# A minibinder against an AraC-family regulator

A tryptophan sits on a helix in this site, in a neighbourhood of isoleucines, tyrosines and charged side chains. It belongs to our target, an AraC-family transcriptional regulator from Bacillota, possibly just one domain of it. All structures and binding effects here come from prediction, not from the bench.

Target: MKIEEFKDIKIAYMRRIGEYGLENKSLMEKFKLHLEHQELLDERTIILGIALDNPLYVSKENQRYDVGMIISDENIDYNLPIRNIDNGQYAVFEVEHDEKAISEFWENIQTLTADLVLDDSKPIIERYTFPKIASNLCEFCIPLK

Starting binder, 78 residues: GESFDEVFERLKREAKRNKDPPARAAILARLKELAKGATEEERKEVRVLMWLIGGDADSSAFEEDGESLLQRWYRARR

Structure prediction before any mutation:
């Protein structure tokens, strides 16, 4: 685990409204296809998955999930909406990219974050980069106060 | 038989031509099989291609025991 400061991060993104589940995976597939068609995929591409709502308090039909790509050149026409990612510190956990390892991560998250002050007002961020995916890794970025 | 590079490049071209979900699902299965006999460097290439044509929403898409990993996360924080 390491602490990262997120500052002035912008994404070009797609949003789905509806029950969290397999349709969010479909949104990720659609988003990657869009990037492929626009020739925006390369080894520096960083893709984020963002569950904007707490599913314990937000009804299934109103839950929001974003898939986006970090952008550095706002003059490029991504043909997608652009927004900021909340500034602040994040605890970044590197996890093996498989169901068992991800499940174990979430089962142990209370222990892993016991000495941290988490910011419940900001969403958890899934982060995907080509080098980490190639090494069978993914990242979870958990916002801190 | 064919080398890893020959099979991988063919599958990569097939994925570029065939963007519909059933065609890509078949390509994913063939990529997984190709990876079994591959070197670690070759498996890295396979993982990237598989990720590019497949989907992941790991915190919200995975449901165990009828509860998403994200719901489990928020419940555990109480």
């Amino acid at each position: 685990m390491k602490i990262e400061e997120f500052k002035d991060i912008k994404i070009a993104y797609m949003r789905r409204i509806g029950e969290y589940g397999l349709e969010n995976k479909s949104l990720m597939e659609k988003f990657k296809l869009h990037l492929e068609h626009q020739e925006l995929l390369d080894e520096r591409t960083i893709i984020l998955g963002i569950a904007l709502d707490n599913p314990l308090y937000v009804s299934k039909e109103n839950q929001r999930y974003d898939v986006g790509m970090i952008i550095s050149d706002e003059n490029i026409d991504y043909n997608l909406p652009i927004r900021n990612i909340d500034n602040g510190q994040y605890a970044v956990f590197e996890v093996e990219h498989d169901e068992k390892a991800i499940s174990e991560f979430w089962e142990n998250i209370q222990t892993l974050t016991a000495d941290l002050v988490l910011d419940d007002s900001k969403p958890i961020i899934e982060r995907y980069t080509f080098p980490k995916i190639a090494s069978n890794l993914c990242e979870f970025c958990i916002p801190l106060k | 038989g064919e080398s890893f590079d020959e099979v991988f490049e063919r599958l990569k071209r097939e994925a570029k031509r065939n963007k519909d979900p059933p065609a890509r699902a078949a390509i994913l299965a063939r990529l997984k099989e190709l990876a079994k006999g591959a070197t670690e460097e070759e498996r890295k290439e396979v993982r990237v291609l598989m990720w590019l044509i497949g989907g992941d929403a790991d915190s919200s898409a995975f449901e165990e025991d009828g509860e998403s990993l994200l719901q489990r996360w928020y419940r555990a924080r109480r």

Replacements are always in the binder, and each candidate is built on the working design, the best so far.

## Helix 3 and the flanking contacts

With K44->R and R47->I, both in helix 3, binding is expected to decrease relative to the working design. R44 adds a hydrogen bond to target S135, but I47 gives up arginine's bond to the backbone of target A134 and touches I133 instead. That lost bond is the likelier cost.

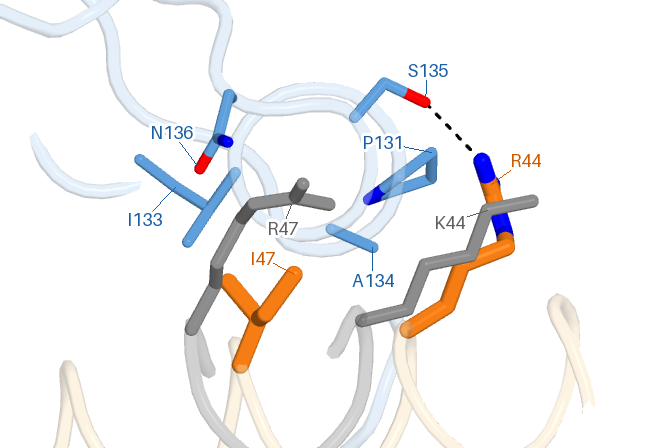
R47->I and K44->R near target I133, A134 and S135, with old side chains gray, new ones orange and target residues blue. Each close-up shows one of several predicted models, with close polar atoms joined by dashes; a bond that most other predictions lack is treated as absent in the text.

G55->R in the loop and R72->Q in helix 4 leave the predicted hold neither firmer nor looser. R55 forms a salt bridge with target E29, while position 72 loses only a glancing contact. The new charge pair brings no evident benefit.

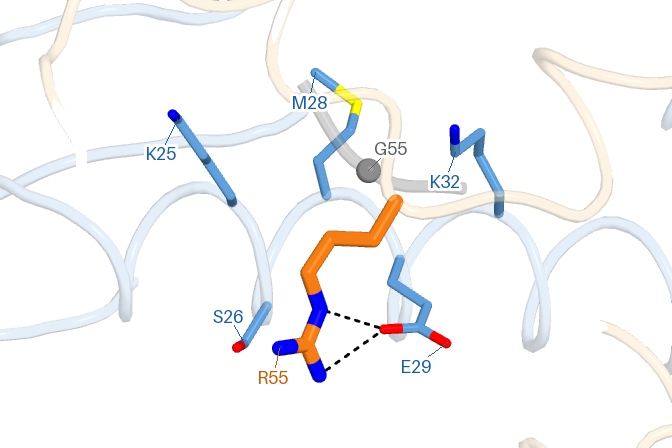
G55->R beside target K25, E29 and K32.

For K16->F in helix 1 with Y74->F in helix 4, the prediction is weaker binding. F16 settles against target E36, and F74 keeps the tyrosine's contacts with target N54, P55 and L56. Trading a lysine for a ring beside an acid may hurt, as may losing the hydroxyl.

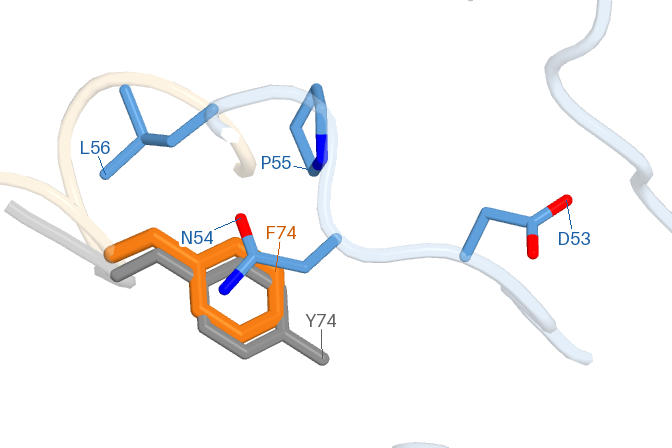
Y74->F beside target N54, P55 and L56.

## The loop between helices 3 and 4

With S60->D and A61->V, binding is expected to stay level. Position 60 loses its hydrogen bonds to target G21 and N24 and its contact with Y65, while V61 merely grazes target I102. Apparently this loop arrangement is dispensable.

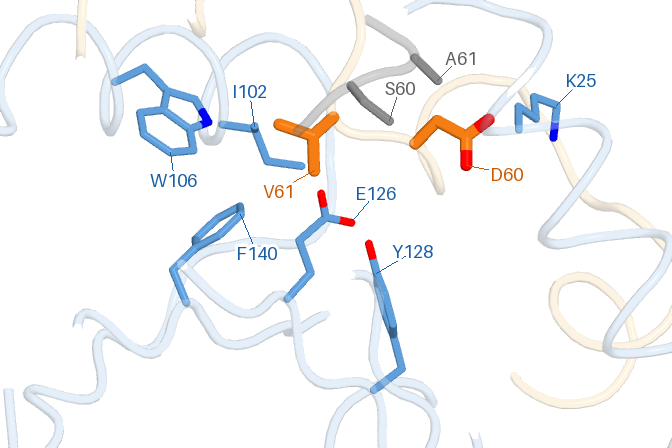
S60->D and A61->V near target I102, W106 and E126, with the old binder laid onto the new pose.

E63->S in the loop and Q71->K in helix 4 give a firmer predicted hold. S63 makes a backbone-to-backbone hydrogen bond with target L22 and rests on K25, while K71 extends from target P55 to L56. Binder D58 also pairs with target K32, though binder R24 loses its bridge to E36. Either replacement could be responsible, and both enter the working design.

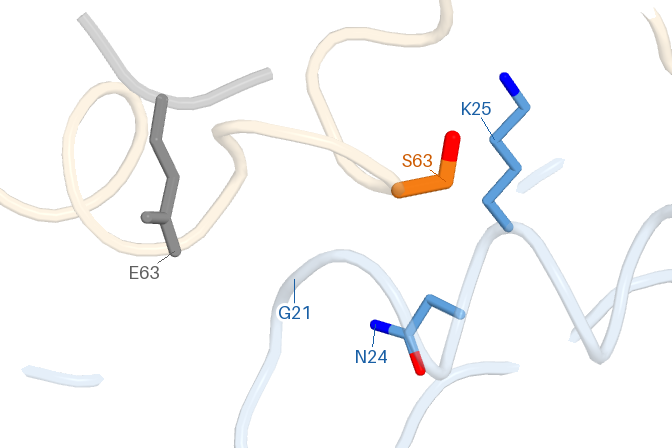
E63->S near target G21, N24 and K25, with the old binder laid onto the new pose.

For A57->P with A61->L, the prediction is improved binding. Where alanine only brushed target H97, P57 lies against H97, D98, E99 and I102. Position 61 exchanges target W106, F140 and E126 for a backbone bond with G21. Binder D56 takes over the bridge to target K32, and the R24 bridge returns. Proline may steady the rearranged loop, though its share is not isolated. Both replacements are carried forward.

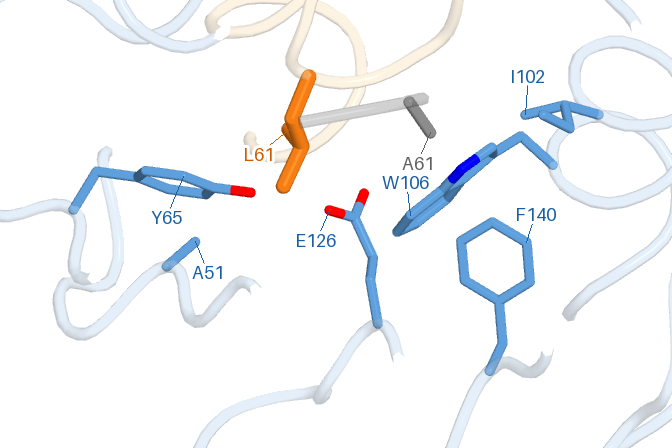
A61->L with target Y65, I102, W106 and F140.

## Around target F130 and L56

With L52->R in helix 3 and E64->F in the loop, binding is expected to decrease. R52 bonds to the backbone of target L41 but leaves F130, and F64 makes only fleeting contact. A charged side chain probably suits this greasy patch less well than leucine.

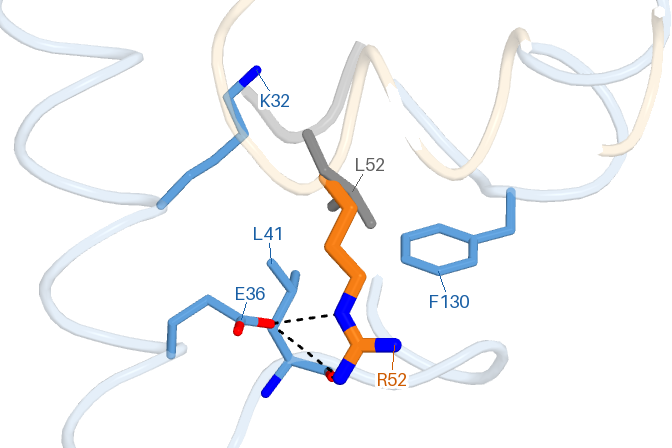
L52->R near target L41 and F130.

At the binder's ends, E2->A and R78->Q leave the modelled hold unchanged. Position 2 has no lasting contact either way, and Q78 turns a light touch into a hydrogen bond with target Y57. Both ends seem tolerant.

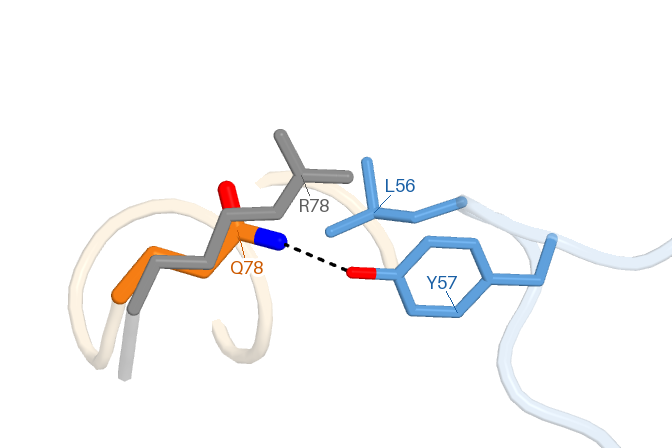
R78->Q beside target L56 and Y57.

For D56->F in the loop with Y74->T in helix 4, the prediction is much weaker binding. F56 keeps the backbone bond to target K25 but cannot form a salt bridge with K32. T74 bonds to target N54 yet no longer covers P55. Both losses plausibly contribute.

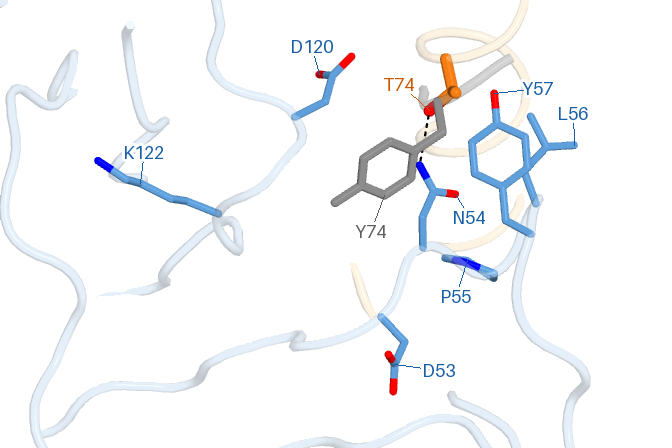
Y74->T near target N54, P55, L56 and Y57.

With R47->Q in helix 3 and L70->W in helix 4, binding is expected to fall sharply. Q47 bonds to target N136 in place of the A134 backbone. W70 adds target A51 and I124 to leucine's contacts, but binder W73 comes off target Q110, which may signal crowding.

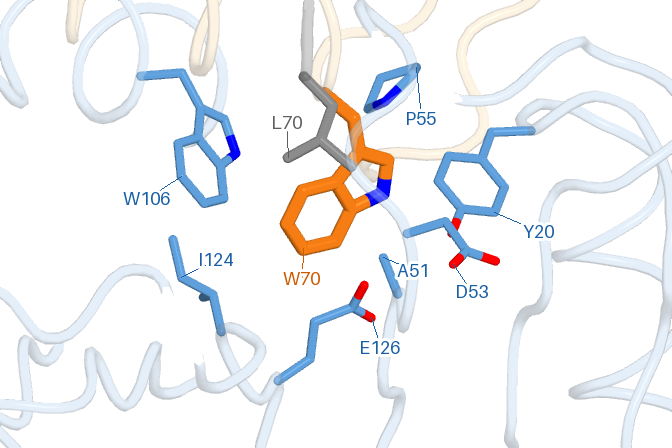
L70->W among target Y20, A51, P55, W106 and I124.

W51->M in helix 3 and E64->W in the loop make the predicted hold far looser. Methionine retains target K32 and I133 but loses I47, Y128, F130 and the backbone bond to K32. W64 reaches target E99, but that seems a poor exchange for the broad indole at 51.

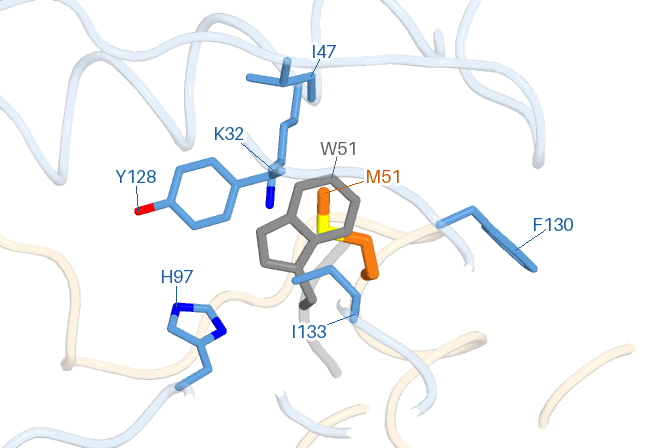
W51->M among target K32, I47, Y128, F130 and I133.

## Target E36 and the surfaces beside the loop

For R24->W in helix 2 with R72->Q, the prediction is weakened binding. W24 lies on target L33 and E36 but forfeits the E36 salt bridge, and Q72 has no lasting contact. Since R72->Q appeared harmless in an earlier background, suspicion falls on the tryptophan.

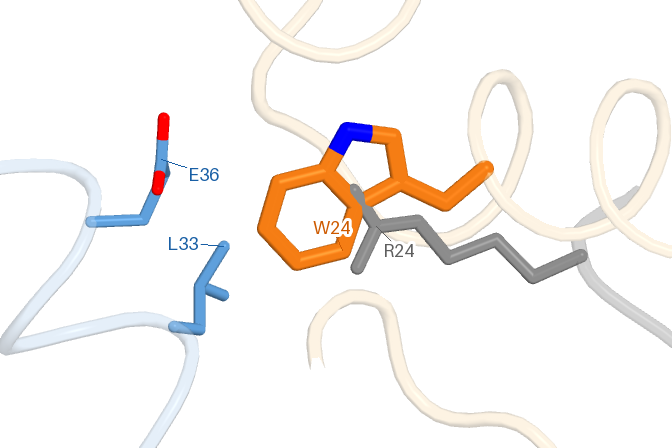
R24->W beside target L33 and E36.

With F62->A in the loop and Y74->R, binding is expected to decrease. Alanine gains a backbone bond with target L22 but no longer reaches M28 or Y65. R74 bridges to target D120 and leaves P55. The new polar contacts apparently do not repay the lost aromatic packing.

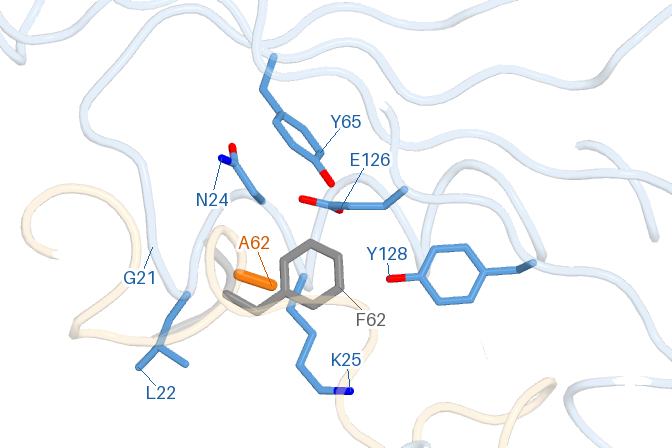
F62->A near target L22, N24, K25 and Y65.

K44->L and L52->F, both in helix 3, loosen the modelled hold greatly. L44 still touches target A134, and F52 still touches L41 and F130, so their own contacts do not explain it. Binder W51 does lose target F130, perhaps displaced by the larger neighbour.

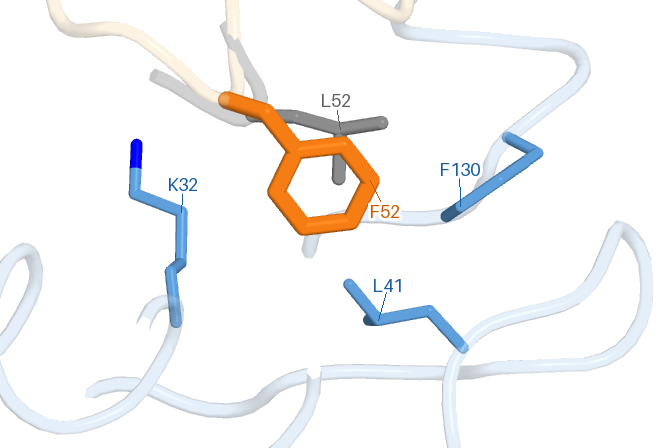
L52->F near target K32, L41 and F130.

## Around target W106

For K16->M with L69->F in helix 4, the prediction is weaker binding. M16 grazes target E36 as lysine did, and F69 adds target S103 while keeping W106. The cause is unclear, although binder S60 loses its bond to target E126.

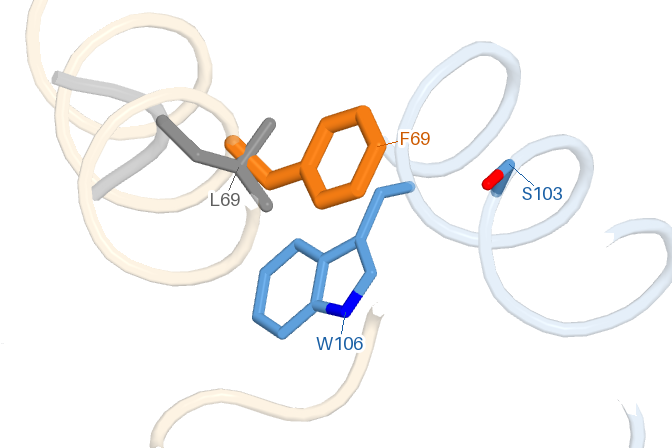
L69->F beside target S103 and W106.

With E64->L in the loop and W73->E in helix 4, binding is expected to decrease. L64 remains peripheral. W73 lay against target W106, I109, Q110, L118 and I124, whereas glutamate only brushes Q110. Uncovering that largely hydrophobic surface is the probable cost.

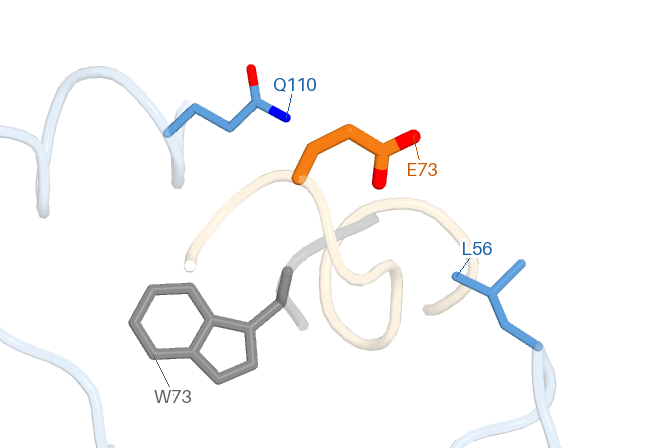
W73->E with target L56 and Q110, the old binder laid onto the new pose.

R47->V in helix 3 and L61->A in the loop give a far looser predicted hold. Valine touches target I133 but cannot bond to the A134 backbone as arginine does. A61 returns to target E126 and F140, dropping the G21 bond, and binder P57 loses target D98. Either region could account for the decline.

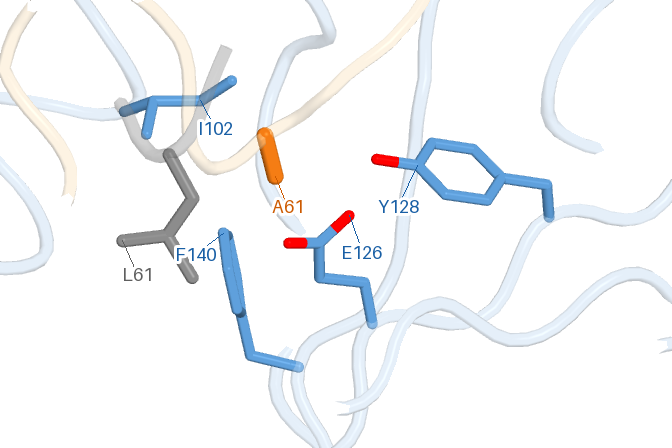
L61->A near target I102, E126 and F140, with the old binder laid onto the new pose.

## The whole interface

The best design carries A57->P, A61->L, E63->S and Q71->K. It is predicted to bind far better than the start, with a confidently modelled interface.

Final binder: GESFDEVFERLKREAKRNKDPPARAAILARLKELAKGATEEERKEVRVLMWLIGGDPDSSLFSEDGESLLKRWYRARR

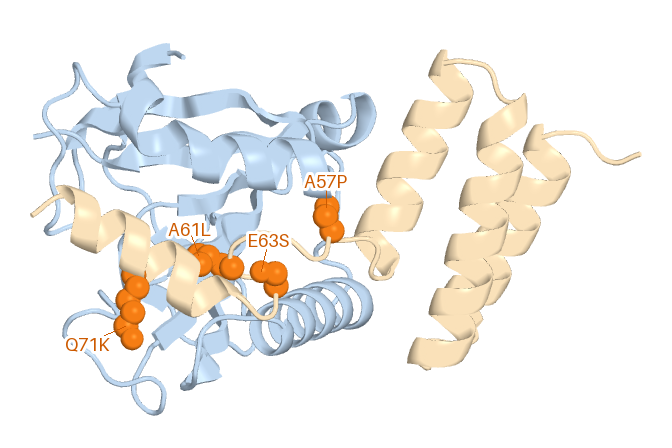
The final complex, target pale blue and binder pale orange, with side chains that differ from the start as orange spheres.

Replacements came in pairs, so preferences at single positions remain inferences. On helix 3, the predictions favor a broad aromatic at W51 against target Y128 and F130, a modest hydrophobe at L52, and R47 reaching the backbone of target A134. On helix 4, they favor W73 over the patch around target W106, leucines at 69 and 70, and Y74 with K71 along target P55 and L56.

In the loop, they favor P57 with L61, a small serine at 63, and the ring of F62 against target M28 and Y65. Complementary charges appear worth keeping at binder D56, facing target K32, and binder R24, facing target E36.

They disfavor shrinking or charging the binder's contacting aromatics, enlarging its interface leucines, and replacing R47 with shorter side chains. Hydrophobes at binder positions 16 and 64 also appear only in candidates predicted to bind less well.